Antibody substitutions against a shikimate kinase

The target is shikimate kinase from Thermomicrobia: MKIALVGGCGSGKTTIAAELKRAGHDAYIVGQEHSEVRTLWAVRSPEAVVYLHVTLDAVRERRGEHWPGWLYKKQQQRLKNAYEAADVLVNTAEQTVEESVEAILAMFPGDGDHESSAD

The starting antibody Fv, numbered sequentially along each chain, is: VH: QVQLQQSGAEVMKPGASVKISCKGTGYSFSLYSIEWVKQRPGHGLERIGEINLYYDTTNYNEKFRGKATFTADKSSKTAYMQLSSLTSEDSAVYYCARVLTPQVKMAYWGQGTSVTVSS VL: DVLMTQTPLSLPVSLGDQASISCRSSQSLVDEDGIKLLEWYLQKPGQSPKLLIYKASNRFSGVPDRFSGSGSGTDFTLKISRVEAEDLGVYYCFQNRHEPFTFGGGTKLEIK

The two are predicted to dock like this:
């Protein structure tokens, strides 16, 4: 499945994308948090959009305690359309990378489509 | 497991105000909007509006502007709806509900709160 | 406001029958990306409503595959292939394409 991953700095996009690729998905990251292009996440026509939430406190733990609040807020503004289009919301501030990957794979199982075979 | 627990039934006099609580557990409370819905006997379901806890915004059906006010306390994981200037038209069951995604509304419902306005 | 008209208002059935409920909107519920912003809810007696179908045809988690949604534009249908006792109650369609977002008037599914 072609899956676009979006989220702010420190949300774990790269690591989560790598794990989803191991599970057989065409997962890729989008730098939406750095772009004024409102719908950058849509350019490659993803089949699903996964939004990775991170808190300012978590960014400061991961990237440094002086991470600017204004930059965090600006990134949240740039991410708004991606949030509104998301098929899955993941709280990476309260979960490990492994827990975040498990939550995504529960929605989009790897190695094929299980909706009918899970029946 | 996602649960929404609402406050108990209220019997009110005309002209009073009432505040209904909705506590969300089993999920990341601040990631999702809370919807509010009114049901009068014989009148079906009416969406009042929502509070988006991620962007801290509110959106009201214009019919309820000035009647309903949404607030939340993220630390206690509780959303509130206040109804002001109560009349007999406000006698109903009120539900809170959590969205599934920003595009899919009332996936998880509270048990409802009965408000009776006696003249 | 978008008017949501459900038919029939009451649908008496025998257990095991197929049931079909119609929802018609006064405006198209399809957005510029082709997404059909129509949901179906069931309210059983004495219970809160619960989500059955979203985006016109997607079953919510735990909803049996005997429920199916279809339609586009202004005409939408909910079908139940084999009615069971637990399916009885009032069905509502709901549109979230045009503010204010509105419910249909409801269809009561009941035993003959």
């Amino acid at each position: 499945m072609k899956i676009a991953l979006v989220g702010g700095c420190g949300s774990g996009k790269t690591t989560i994308a790598a794990e989803l690729k191991r599970a057989g998905h065409d997962a890729y990251i989008v730098g939406q948090e750095h772009s004024e292009v409102r719908t950058l996440w849509a350019v490659r026509s993803p089949e699903a959009v996964v939004y990775l939430h991170v808190t300012l406190d978590a960014v400061r733990e991961r990237r440094g305690e002086h991470w600017p609040g204004w930059l965090y807020k600006k990134q949240q503004q740039r991410l708004k359309n991606a949030y509104e289009a998301a098929d899955v919301l993941v709280n990476t501030a309260e979960q490990t990378v492994e827990e975040s990957v498990e939550a995504i794979l529960a929605m989009f199982p790897g190695d094929g489509d299980h909706e009918s075979s899970a029946d | 497991q996602v649960q929404l627990q609402q406050s108990g039934a209220e019997v009110m006099k005309p002209g009073a105000s009432v505040k209904i609580s909705c506590k969300g557990t089993g999920y990341s409370f601040s990631l999702y909007s809370i919807e509010w819905v009114k049901q009068r006997p014989g009148h079906g379901l009416e969406r009042i509006g929502e509070i988006n806890l991620y962007y801290d915004t509110t959106n009201y059906n214009e019919k309820f502007r000035g009647k309903a006010t949404f607030t939340a306390d993220k630390s206690s994981k509780t959303a509130y709806m206040q109804l002001s200037s109560l009349t007999s038209e406000d006698s109903a069951v009120y539900y809170c509900a959590r969205v599934l995604t920003p595009q899919v509304k009332m996936a998880y419902w509270g048990q409802g709160t009965s408000v009776t306005v006696s003249s | 406001d978008v008017l949501m008209t459900q038919t029939p208002l009451s649908l008496p059935v025998s257990l095991g029958d197929q049931a079909s409920i119609s929802c018609r909107s006064s405006q198209s519920l399809v957005d510029e990306d082709g997404i059909k912003l129509l949901e179906w809810y069931l309210q059983k007696p004495g219970q809160s409503p619960k989500l059955l179908i979203y985006k016109a045809s997607n079953r919510f988690s735990g909803v049996p595959d005997r429920f199916s949604g279809s339609g586009s534009g202004t005409d939408f249908t909910l079908k139940i292939s084999r009615v069971e006792a637990e399916d009885l109650g009032v069905y509502y369609c709901f549109q979230n394409r045009h503010e204010p977002f509105t419910f249909g008037g409801g269809t009561k599914l009941e035993i003959k």

Nothing here was measured: all structures and outcomes are computed predictions.

What comes of asparagine in place of VH Ser28, which hydrogen-bonds to target Asn91, together with leucine in place of VH Thr101, which lies against target Asp87? Predicted affinity is lower than for the starting design, our reference. Leu101 also reaches target Val88, but Asn28 only grazes Asn91 and VH Leu31 loses touch with it, which may explain the decline.

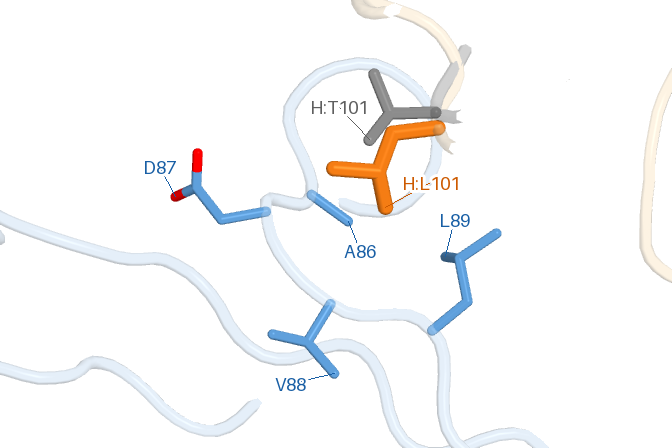
Leucine in place of VH Thr101 near target Asp87 and Val88, with the old side chain gray, the new orange and the target blue. Throughout, dashed lines are the polar contacts of just the one model drawn; only those that persist from model to model count as bonds in the text.

VH Leu31 rests on target His53, Leu89 and Asn91, while VH Tyr55 lies against target Lys80 and Tyr83 and hydrogen-bonds to the backbone of Gln76 and Lys80. How do arginine in place of Leu31 and phenylalanine in place of Tyr55 fare? The predicted loss is large. No reliable binding pose emerges; the added charge, the missing hydroxyl or both could be responsible.

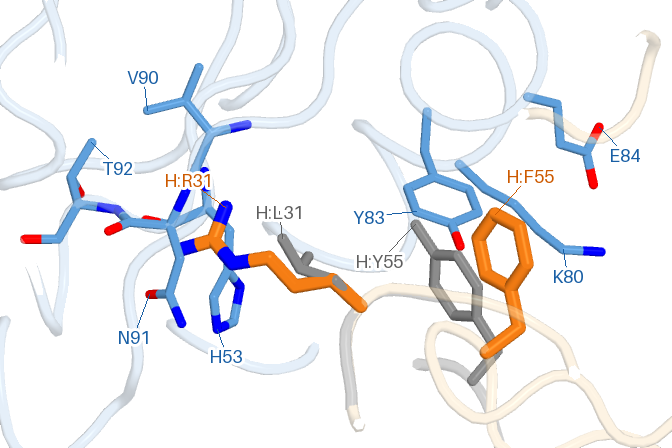
VH Arg31 and Phe55, overlaid on the reference pose near target His53, Lys80 and Tyr83.

What about phenylalanine in place of VH Leu31 alone, against the same three target residues? This is predicted to be deleterious. The ring keeps those neighbours and adds target Val90, but VH Tyr55 loses both backbone hydrogen bonds, suggesting that extra bulk disturbs the fit nearby.

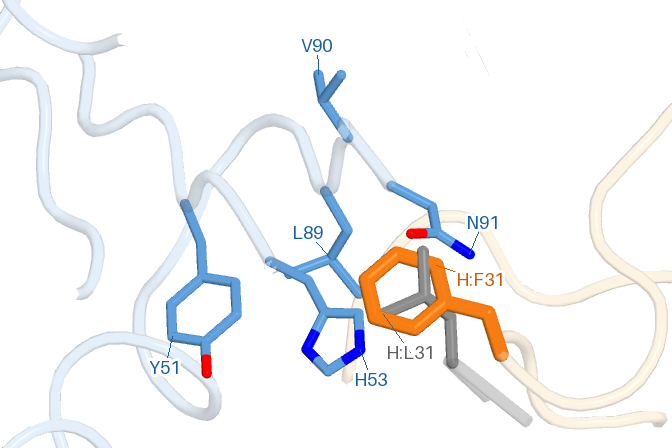
Phenylalanine in place of VH Leu31, beside target His53, Leu89, Val90 and Asn91.

VH Tyr32 contacts target Leu89, and VH Tyr54 hydrogen-bonds to target Tyr51, His53 and Gln76 while leaning on Tyr83. What follows from glutamine in place of Tyr32 and isoleucine in place of Tyr54? The mutant is far inferior by the score. Gln32 bonds to the backbone of Leu89 and Ile54 meets His53 and Asn91, but the antibody shifts. The likely cost is losing the hydrogen bonds of VH Tyr55 and the one from the VH Leu31 backbone to Tyr83.

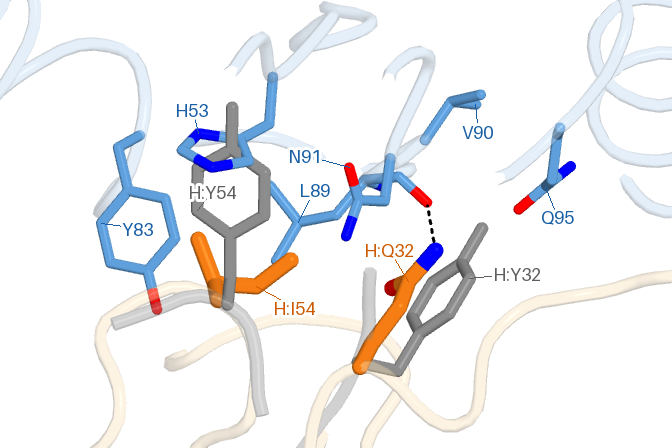
VH Gln32 and Ile54 near target His53, Leu89 and Asn91, with the reference overlaid on the new pose.

How does the interface respond to serine in place of VH Leu31 and alanine in place of VH Tyr55, residues that cover target Leu89 and Lys80 respectively? Predicted affinity is much lower. The model finds no dependable pose, perhaps because two small side chains leave too much surface uncovered.

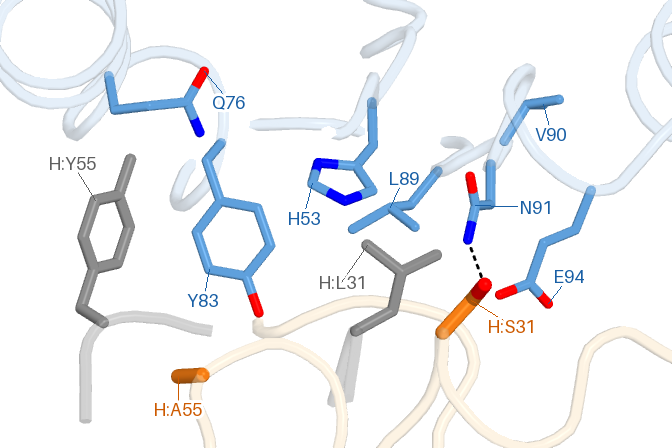
VH Ser31 and Ala55, with target His53, Gln76, Tyr83 and Leu89.

And lysine in place of VH Ser28, the partner of target Asn91, with tryptophan in place of VH Tyr55, beside target Lys80 and Tyr83? The pair is predicted to be strongly deleterious. The pose is again uncertain. Both substitutions add bulk and remove a bonding hydroxyl, so neither can be singled out.

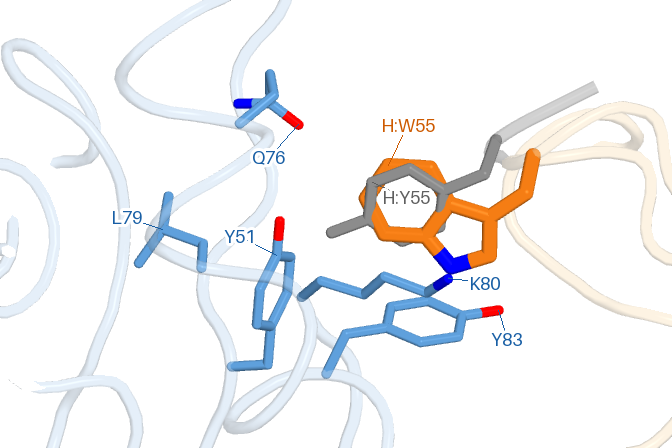
Tryptophan in place of VH Tyr55, near target Gln76, Lys80 and Tyr83.

What does serine in place of VH Tyr54 do, at the site bonded to target Tyr51, His53 and Gln76? The result is a predicted loss. Serine touches only target Tyr83 and is probably too small to fill the space.

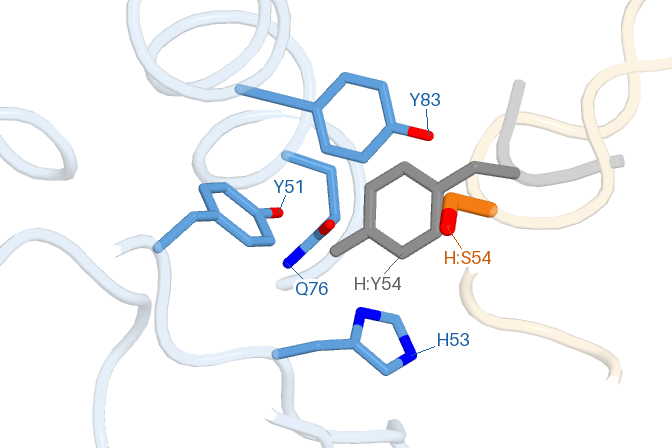
Serine in place of VH Tyr54, with target Tyr51, His53, Gln76 and Tyr83.

How does leucine in place of VH Tyr54, with the same three hydrogen bonds at stake, compare? It is predicted to be beneficial, and this mutant becomes the reference. Like serine, leucine is seen touching only target Tyr83, so contacts alone do not explain the difference. Its larger nonpolar surface may suit this aromatic patch, and the tyrosine's hydrogen bonds appear dispensable.

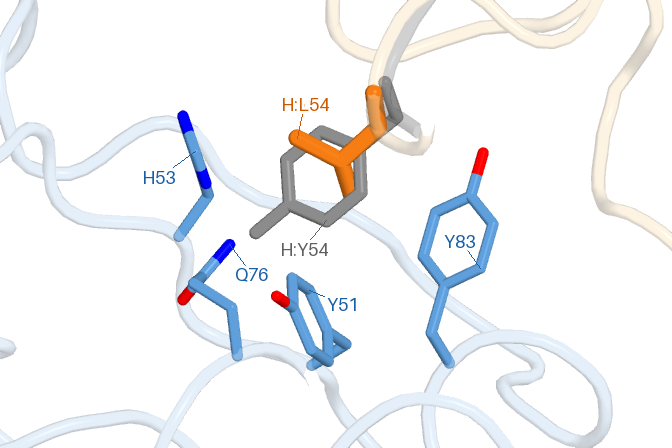
Leucine in place of VH Tyr54, with target Tyr51, His53, Gln76 and Tyr83.

Next door, what is the effect of serine in place of VH Tyr55, which spans target Gln76, Lys80 and Tyr83? Predicted affinity is far lower. Serine makes no lasting contact, and the bond between the VH Leu31 backbone and Tyr83 disappears. A hydroxyl apparently needs the ring's reach to be useful here.

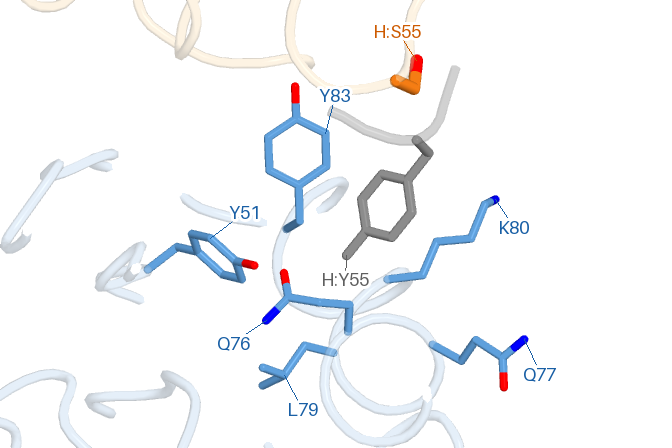
Serine in place of VH Tyr55, facing target Gln76, Lys80 and Tyr83.

VH Gln103 just brushes target Glu84 and Ala85, and VL Glu32 has no consistent contact. What happens with arginine in place of Gln103 and lysine in place of Glu32? The mutant is superior by the score, and both substitutions join the reference. The contacts of both stay as they were. Added positive charge might complement target Glu84 and Asp87 from a distance, but neither substitution can be credited separately.

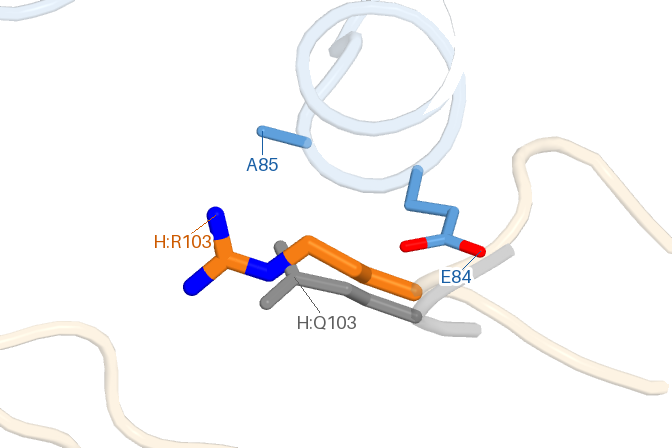
Arginine in place of VH Gln103, near target Glu84 and Ala85.

In this reference, VH Ser28 hydrogen-bonds to target Asn91 and Glu94, and VH Tyr32 to the backbone of target Leu89. Where do asparagine in place of Ser28 and tryptophan in place of Tyr32 lead? They bring a large predicted loss. No convincing pose remains, possibly because there is little room for larger residues along this target strand.

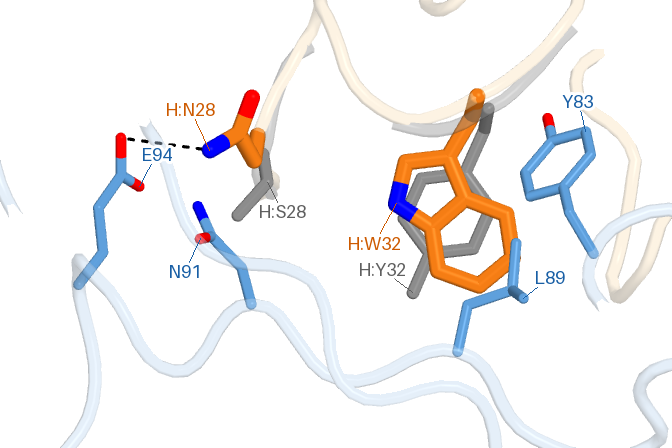
VH Asn28 and Trp32, with target Leu89, Asn91 and Glu94.

What of glutamate in place of VH Tyr55, which bonds to the backbone of target Gln76 and rests on Lys80 and Tyr83? It is predicted to be highly deleterious. Glutamate forms a salt bridge with Lys80 but sits near the like charge of target Glu84, and the VH Leu31 backbone again loses its bond to Tyr83. An ion pair seems a poor exchange for the ring's packing.

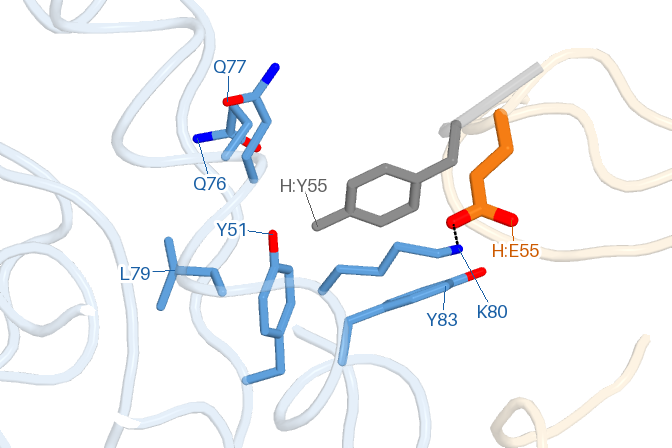
Glutamate in place of VH Tyr55, near target Gln76, Lys80 and Tyr83.

VH Val99 has no stable target contact, whereas VH Pro102 lies against target Tyr83 and Glu84. What do threonine in place of Val99 and tyrosine in place of Pro102 bring? There is a predicted gain, and the reference takes both. Thr99 stays off the target and Tyr102 keeps the same partners. The broader ring may cover them better, or the CDR-H3 loop may settle differently; the contacts do not decide.

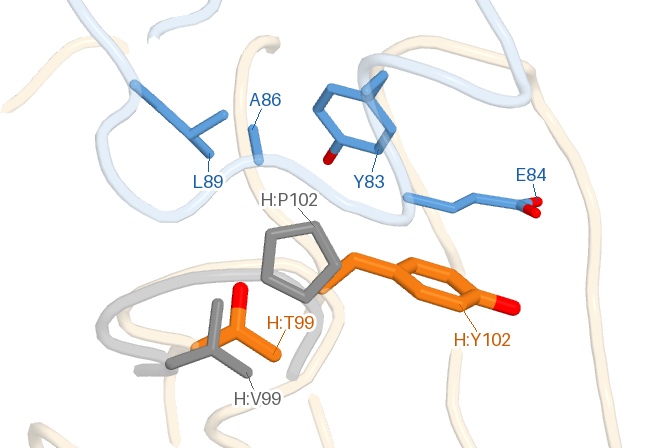
VH Thr99 and Tyr102, with target Tyr83, Glu84 and Leu89.

How does lysine in place of VH Tyr32, against target Leu89, turn out? Predicted affinity is lower, so the reference stands. Lysine still touches Leu89, but the VH Leu31 backbone loses its bond to target Tyr83, hinting that the ring helps position CDR-H1.

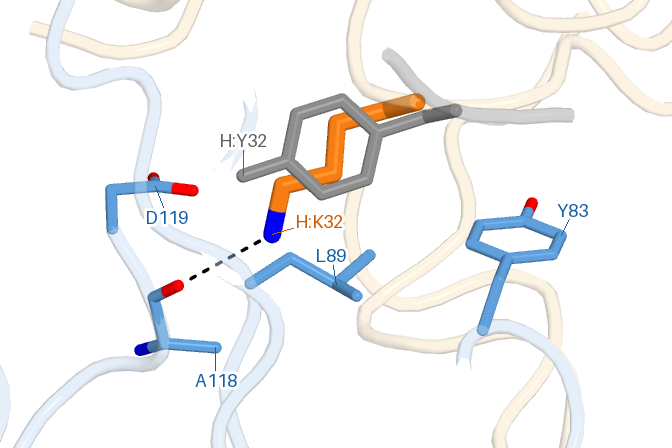
Lysine in place of VH Tyr32, near target Tyr83 and Leu89.

The best design carries VH Leu54, Thr99, Tyr102 and Arg103 with VL Lys32, and is far superior to the start by the score, with a confidently predicted interface: VH: QVQLQQSGAEVMKPGASVKISCKGTGYSFSLYSIEWVKQRPGHGLERIGEINLLYDTTNYNEKFRGKATFTADKSSKTAYMQLSSLTSEDSAVYYCARTLTYRVKMAYWGQGTSVTVSS VL: DVLMTQTPLSLPVSLGDQASISCRSSQSLVDKDGIKLLEWYLQKPGQSPKLLIYKASNRFSGVPDRFSGSGSGTDFTLKISRVEAEDLGVYYCFQNRHEPFTFGGGTKLEIK

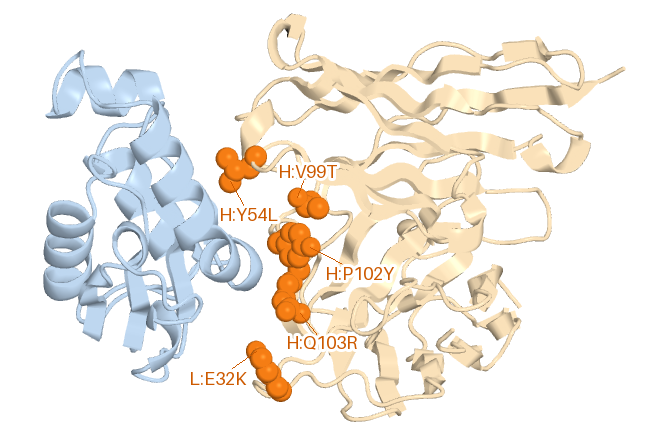
The final complex, with the target pale blue, the antibody pale orange and the substituted side chains as orange spheres.

What does this target want? The predictions favor surrounding its helical Tyr83 with nonpolar and aromatic side chains: leucine at VH 54, tyrosine at VH 55 and, tested only alongside Thr99, tyrosine at VH 102. Tyr55 also bonds to the helix backbone, and every mutant replacing it fares much worse. Along the target strand bearing Leu89 and Asn91, they favor a small hydroxyl at VH 28, leucine at VH 31 and tyrosine at VH 32. Positive charge appears welcome near the acidic edge, where VL Lys55 pairs with target Asp87.

The predictions argue against extra bulk at VH 31, serine at VH 54 or 55, and exchanging Tyr32 or Tyr55 for a charged residue. Above all, they favor preserving the hydrogen bonds from VH Tyr55 and the VH Leu31 backbone, whose loss repeatedly accompanies lower predicted affinity even when new contacts appear.